# Fitting a nanobody to a bacterial esterase

The surface this nanobody covers on its target, a bacterial esterase, is built from helices and loops, mixing aromatic and methionine side chains with polar and charged ones. Every structure and effect described here is computed by prediction, and none is measured.

Target sequence: MGMRREFHRMYSPAVGRDMDFLVFGHYGAPVIAFPSGGGHFYDFENNGMIAAVGHLIEAGKIKVYCPDGLDHESWLNDGLDVHWRGVRHNAYEDFILYDLVRWIRDDCHDHSLRVALTGCSLGAYHAANMALKYPHVFHYSLCMSGRYDLGAIVGGGSGSMEFYFNNPLAYMYNVHGTELDHIRYNTHVALVCGQGAWEGKCLNETHRLADILRDKGISHERDIWGHDVEHHWYWWRQQIAFHLGKTFG

Starting nanobody: QVQLQESGGGLVQPGGSLRLSCSASGSLSSLFLVGWYRQALGKQRELVANIARDGNTNYIDSVKGRFTISRDNAKNMVYLQMNSLKPEDTAVYFCNAAKLISPYTLRYKSYWGQGTQVTVSS

Structure prediction before any mutation:
Amino acid sequence: MGMRREFHRMYSPAVGRDMDFLVFGHYGAPVIAFPSGGGHFYDFENNGMIAAVGHLIEAGKIKVYCPDGLDHESWLNDGLDVHWRGVRHNAYEDFILYDLVRWIRDDCHDHSLRVALTGCSLGAYHAANMALKYPHVFHYSLCMSGRYDLGAIVGGGSGSMEFYFNNPLAYMYNVHGTELDHIRYNTHVALVCGQGAWEGKCLNETHRLADILRDKGISHERDIWGHDVEHHWYWWRQQIAFHLGKTFG
Amino acid sequence: QVQLQESGGGLVQPGGSLRLSCSASGSLSSLFLVGWYRQALGKQRELVANIARDGNTNYIDSVKGRFTISRDNAKNMVYLQMNSLKPEDTAVYFCNAAKLISPYTLRYKSYWGQGTQVTVSS
């Protein structure tokens, strides 16, 4: 394995501590790959996702950046009121948007560079949510077997502003006019899901988000795989290779 | 930069009704989300209802069927009609709004009123 692989640690003022990430590749379109729910900066690699797109990385088509997650301090923190989970999640978004994207732009020597997002399960939630919220930064989002209903993710609804503005199944209905035009013109959301074991909730929520994107005229793809395709890294390896190869290959 | 002012609170008997009003500076149609929160003594502030620019409404379960949120864009007013009031509705009620900070992102700034007391005396 001769591709560039680097470990980095940077301080995040918003999160209030050092955040770890891995970098793969020497040239190409930058891609942030979120870990799955509760995961860490090493999980994408350890589950073979980097190897699955290694041909694109070595050919200089993409560079992949795998940040640590914050889910156990945020949406998955059962010991924290949902409002405060949202405050922690927003700190994570600030790390991604202001610290990591800046680092990526310096690494690629292009301070105006736009970045692709990808992830599986809760990682797909992060990829979709951030692409819809920040379309002038995140121009493409590959979301595999995602969860998009924040109420289901946290085990109940909340009225906090932080919950609302991170629930795409709610806030997207309220997007129109200039804000909608910016999403329409600047980002593409690819939604992928199987129909097999452990995909039921993700499939439902994938259809619900895709229906909203269709009704709002937002550039998107709805790629539903077969009934044998399960909520598992085996299938996600094939899906990421197919979709990133199609878009960046 | 958005100023919110509540009115209409007071003392009411159980089973009674009150209508809360919230006036907003500037255009109500520029506010992405407007709503009512309440905070009972010794408790955390909780959502009661909100209404989006598109007219879509949300309510917490404990007030569904009893409370109605509405908006009047011509008057820059948001209302909370509270019927069948119960002692557990006793709280300070706050008007709240979110305004997007730019047209390029869904980042927002949150604004709060000073609150109006609602007391349901049994």

Residues are numbered sequentially along each chain, without an antibody numbering scheme. Each mutant is made from, and compared with, the working design, meaning the best so far. All edits are to the binder, whose binding loops are CDR1, CDR2 and CDR3.

## Mutant 1

Q: Is p.Leu33Gln + p.Pro103Thr + p.Tyr104Asn + p.Leu106Thr a weaker or stronger partner for the target?

A: Far weaker, the prediction says. In CDR1, Leu33 originally rests against target Met161 and Tyr164. In CDR3, Pro103 meets target Thr178, Tyr104 meets His182, and Leu106 lies among Lys133, Tyr171 and Val175. With all four made more polar, no reliable pose emerges. Lost hydrophobic contact is a plausible cause, though no single edit can be blamed.

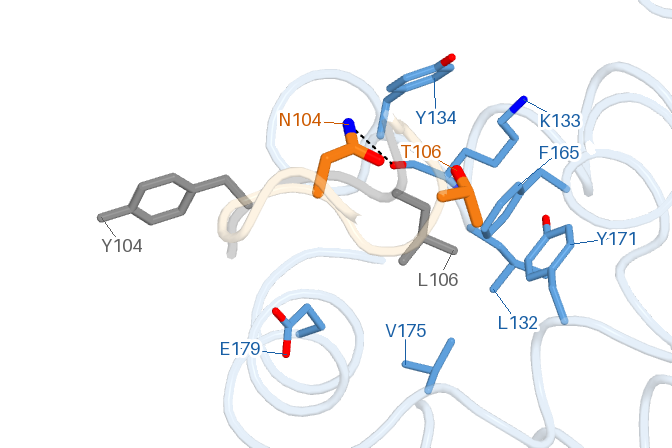
Edits p.Leu106Thr + p.Tyr104Asn, with old side chains gray, new ones orange, and target residues including Lys133, Tyr171 and Val175 blue. Throughout, dashed lines are the polar contacts of just the one model drawn; the text goes by what most predictions agree on, which may be fewer bonds.

## Mutant 2

Q: Does p.Phe32Leu improve binding, or is it a liability?

A: It is a predicted liability. In CDR1, Phe32 spans target Tyr164, Phe165, Asn174 and Val175, and its backbone hydrogen-bonds to Asn174. Leucine keeps only Phe165, which binder Leu100 stops touching. The smaller side chain seems to underfill the patch in this setting.

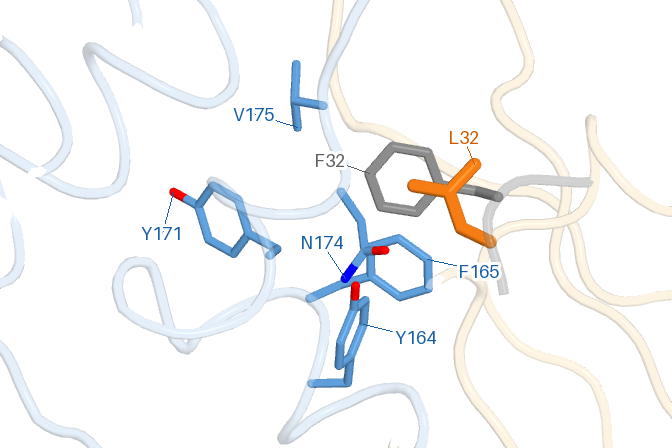
Edit p.Phe32Leu with target Tyr164, Phe165, Asn174 and Val175.

## Mutant 3

Q: Consider p.Arg53Leu. Does it raise, lower or preserve binding?

A: It lowers predicted binding. In CDR2, Arg53 forms a salt bridge with target Glu179 and a hydrogen bond to the Asn174 backbone. Leucine leans on target Asn174 and His176, but its side chain can make neither bond, which probably explains the cost.

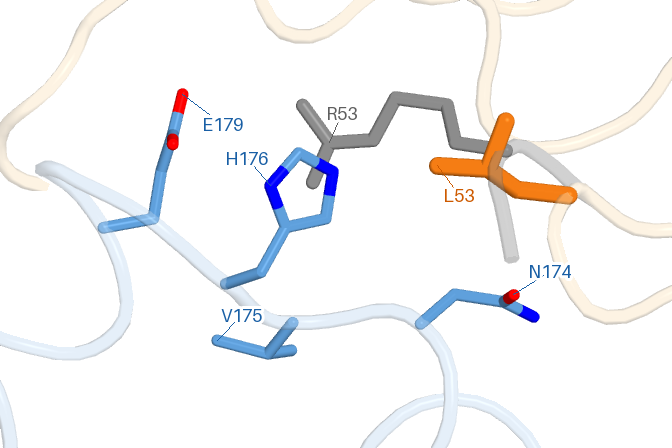
Edit p.Arg53Leu with target Asn174, His176 and Glu179.

## Mutant 4

Q: Would p.Arg53Tyr bind more weakly than the working design, or more strongly?

A: Much more weakly, as modelled. Tyrosine still hydrogen-bonds to the target's Asn174 backbone and touches His176, but the salt bridge goes, as does the backbone bond from binder Phe32 to target Asn174. Lost charge pairing may again matter, perhaps compounded by a rigid ring.

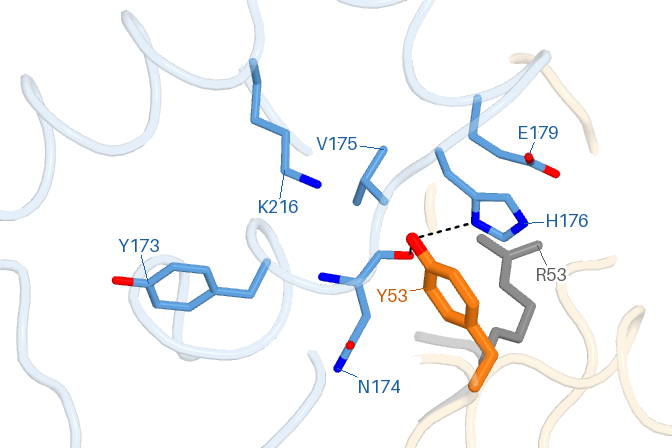
Edit p.Arg53Tyr with target Asn174, His176 and Glu179.

## Mutant 5

Q: Is p.Phe32Gln + p.Ala52Asn + p.Asp54Tyr + p.Pro103Asn a poorer binder than the working design?

A: Yes, it is predicted to be far poorer. Binder Gln32 gives up the target's aromatic patch and the pose shifts. Binder Asn52, Tyr54 and Asn103 hydrogen-bond to target Asn174, Glu179 and His182 respectively, but binder Arg53 loses its bonds to Asn174. The new polar contacts apparently cannot repay the losses.

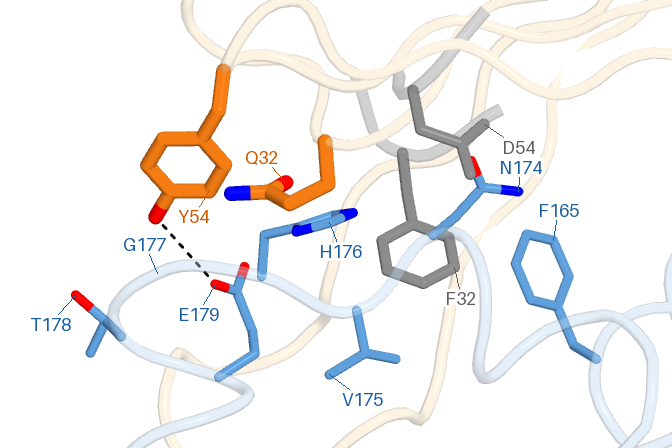
Edits p.Phe32Gln + p.Asp54Tyr with target Phe165, His176 and Glu179.

## Mutant 6

Q: Does p.Arg53Leu + p.Leu106Phe + p.Arg107Met + p.Tyr108Leu compromise recognition of the target?

A: Yes, predicted recognition suffers severely. With no dependable pose, we can reason only from the old contacts. Methionine cannot reproduce binder Arg107's salt bridge to target Asp94 or its hydrogen bond to Tyr98. The binder also loses Arg53's charge, gains bulk at 106, and drops the Tyr108 ring that covers target Met161 and Phe165. Any of these could contribute.

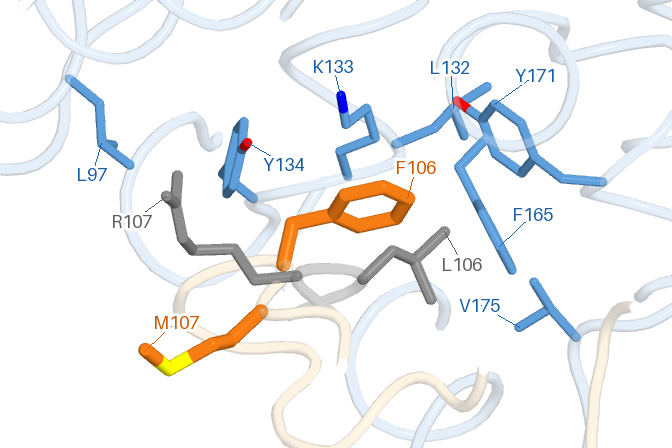
Edits p.Leu106Phe + p.Arg107Met with target Lys133, Tyr134 and Tyr171.

## Mutant 7

Q: Is p.Phe32Leu + p.Ala98Gly + p.Thr105Ser + p.Ser110Ala a weaker or stronger partner?

A: Stronger, by prediction, and it becomes the working design. In CDR3, Ser105 lies against target Tyr134, replacing threonine's bond to the Lys133 backbone, while Gly98 and Ala110 have less contact with target Met161. Binder Leu32 touches target Phe165. Elsewhere, binder Asn50 takes over from Tyr37 in bonding to the target's Gly159 backbone, and binder Ala52 trades target Asn174 for Tyr164.

Since p.Phe32Leu alone is unfavorable, its companions evidently matter. Smaller side chains may together let the binder settle differently.

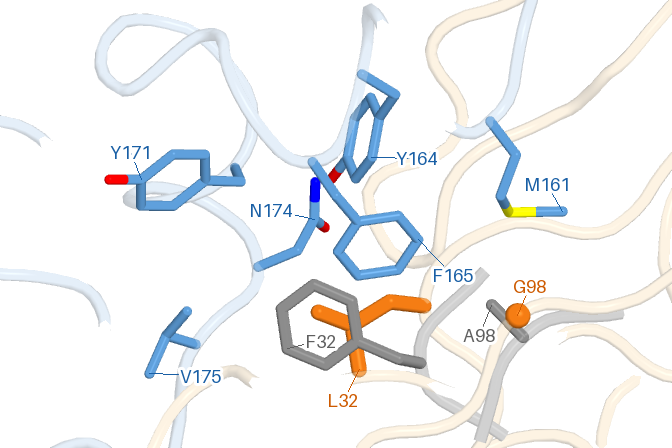
Edits p.Phe32Leu + p.Ala98Gly with target Met161, Tyr164 and Phe165.

## Mutant 8

Q: Does p.Arg53Leu improve binding on this background, or is it a liability?

A: It improves predicted binding and is carried forward. Binder Arg53 now hydrogen-bonds to and touches target Asn174, but has no salt bridge to Glu179. Leucine keeps the packing without the bond. Unlike in mutant 3, there is no ion pair to lose, so removing the charge may ease the cost of shedding water.

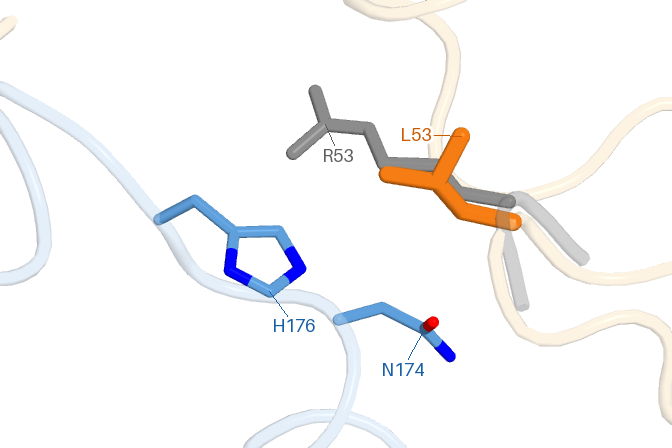
Edit p.Arg53Leu with target Asn174 and His176.

## Mutant 9

Q: Consider p.Leu53Gln + p.Asp54Tyr + p.Pro103Ser + p.Ser105His. Is binding raised, lowered or preserved?

A: Predicted binding falls sharply. Binder Gln53 and Tyr54 both leave target Asn174, the tyrosine moving to His176. Binder Ser103 swaps contact with target Thr178 for a backbone bond to His182, and binder His105 adds target His136. CDR2's release of Asn174 may outweigh these gains.

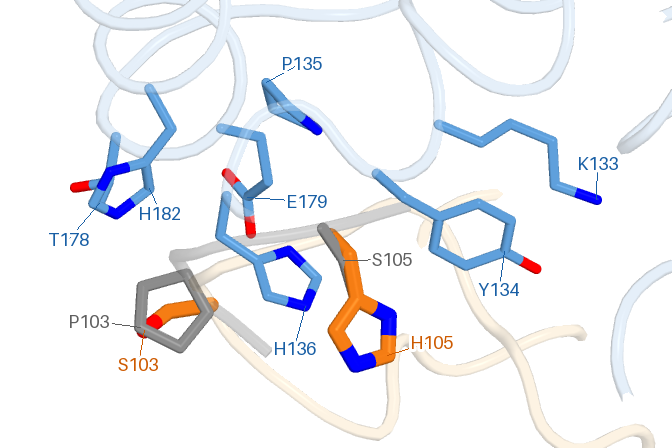
Edits p.Ser105His + p.Pro103Ser with target Tyr134, His136, Thr178 and His182.

## Mutant 10

Q: Would p.Ser30Arg + p.Asn56Thr + p.Pro103Glu + p.Ser105Thr bind more weakly or more strongly?

A: More weakly, as computed. Binder positions 30 and 56 make no lasting contact before or after. Binder Glu103 adds target His182, and Thr105 stays on target Tyr134. Nearby, binder Tyr108 gains bonds to target Glu162, while Leu106 loses target Ile183 and Arg107 switches its hydrogen bond from target Tyr98 to Tyr134. These mixed changes do not clearly explain the decline.

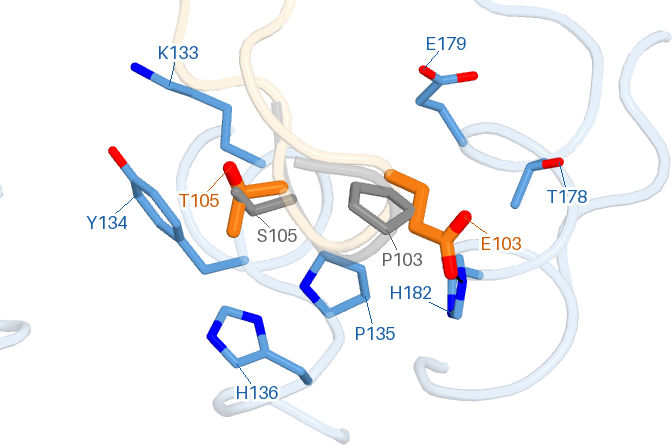
Edits p.Ser105Thr + p.Pro103Glu with target Tyr134, Thr178 and His182.

## Mutant 11

Q: Is p.Leu53Gln + p.Asn96Trp + p.Ala97Asp + p.Tyr104Met a poorer binder than the working design?

A: Yes, much poorer in the prediction. Binder Gln53 retains target Asn174, and Trp96 leans on target Met161, which binder Leu33 loses. Binder Met104 still touches target His136 and His182 but lacks the backbone bond to the latter. Crowding by tryptophan, or Asp97's charge with no target partner, could be responsible.

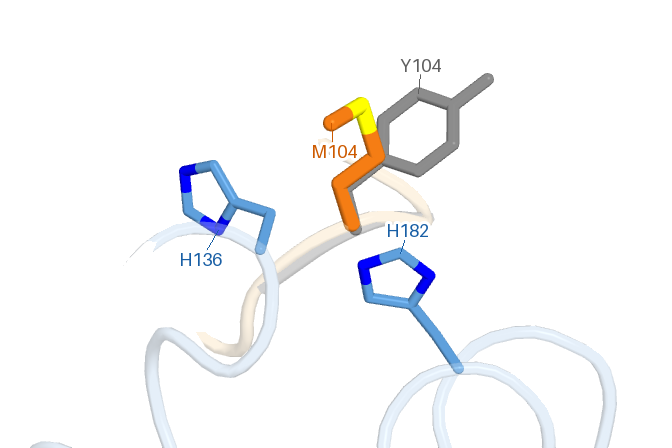
Edit p.Tyr104Met with target His136 and His182.

## Mutant 12

Q: Does p.Leu100Thr + p.Ser102Lys + p.Tyr104Val + p.Leu106Val compromise recognition?

A: Yes, modelled recognition is badly compromised. Binder Leu106 pairs backbones with target Lys133 and reaches Tyr171, Val175 and Ile183; the shorter valine holds none of them. Binder Val104 only grazes the surface and Thr100 loses target Glu179, although Lys102 reaches target Thr178 and His182. Together, the edits appear to unseat this stretch of CDR3.

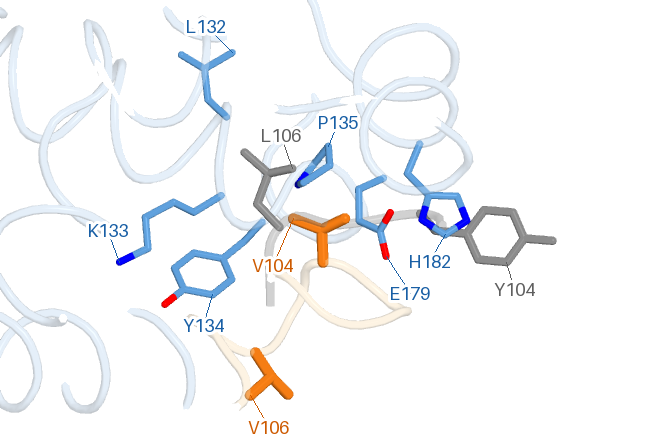
Edits p.Leu106Val + p.Tyr104Val, the old binder overlaid on the new pose, with target Lys133, Tyr134 and His182.

## Mutant 13

Q: Is p.Ala52Val a weaker or stronger partner?

A: It is expected to be far weaker. Like alanine, valine at this CDR2 position touches target Tyr164, but binder Leu53 loses target Asn174 and binder Leu100 loses target Phe165. The branched side chain may wedge a close fit apart.

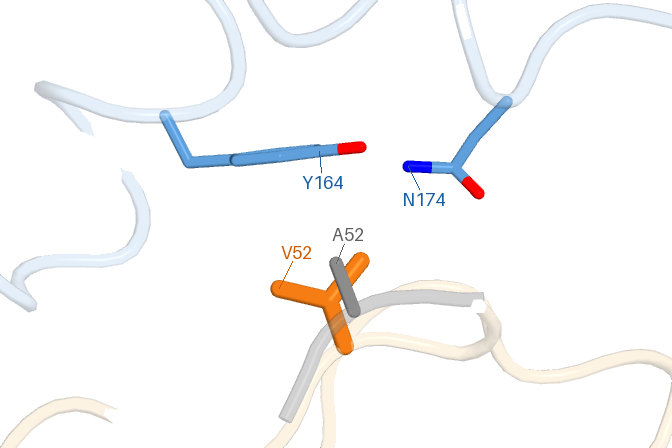
Edit p.Ala52Val with target Tyr164 and Asn174.

## Mutant 14

Q: Does p.Lys99Ala improve binding, or is it a liability?

A: Neither; it is about neutral by prediction and is not kept. In CDR3, Lys99 has no persistent target contact, and alanine merely brushes target Phe165, so little seems to be at stake.

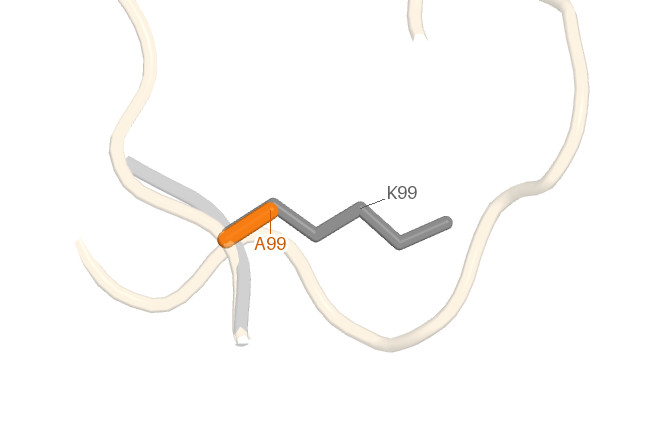
Edit p.Lys99Ala, with no target residue near enough to draw.

## Mutant 15

Q: Consider p.Tyr104Thr. Does it raise, lower or preserve binding?

A: It roughly preserves predicted binding, and the working design stands. Threonine still touches target His136 and His182 and keeps the backbone bond to His136, losing the one to His182. The ring itself therefore seems dispensable.

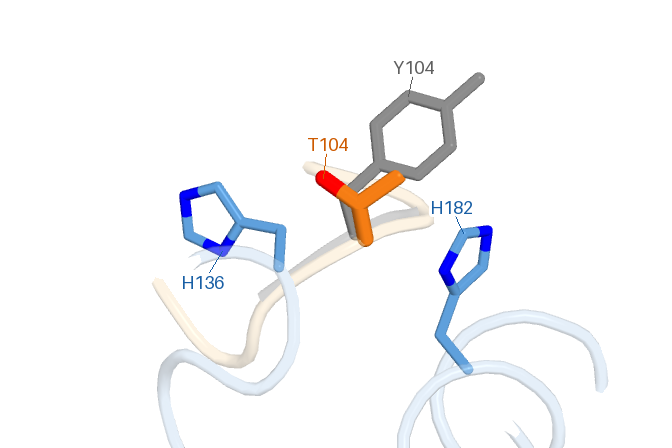
Edit p.Tyr104Thr with target His136 and His182.

## What the target wants

The best design is mutant 8, carrying p.Phe32Leu + p.Arg53Leu + p.Ala98Gly + p.Thr105Ser + p.Ser110Ala. It is predicted to bind far better than the start, with a confidently modelled interface.

Final sequence: QVQLQESGGGLVQPGGSLRLSCSASGSLSSLLLVGWYRQALGKQRELVANIALDGNTNYIDSVKGRFTISRDNAKNMVYLQMNSLKPEDTAVYFCNAGKLISPYSLRYKAYWGQGTQVTVSS

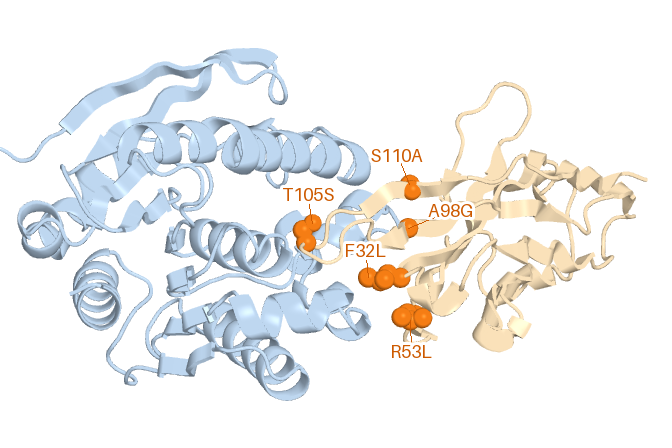
The final complex, target pale blue and binder pale orange, with side chains that differ from the start as orange spheres.

The predictions favor hydrophobic cover for target Met161, Tyr164 and Phe165, supplied by binder Leu32, Leu33, Leu100 and Tyr108. They also favor keeping binder Leu106 against target Tyr171 and Val175, and binder Arg107 paired with target Asp94, although neither is edited alone.

In CDR2, they favor a small alanine at 52 and continued contact with target Asn174. Binder position 53 suits arginine while it reaches target Glu179, and leucine once it does not. Leucine at 32 likewise depends on context, succeeding alongside smaller residues at 98, 105 and 110. Position 99 tolerates alanine, and 104 threonine. The predictions argue against valine at 52, tyrosine at 53, and making several of the binder's hydrophobic contacts polar at once.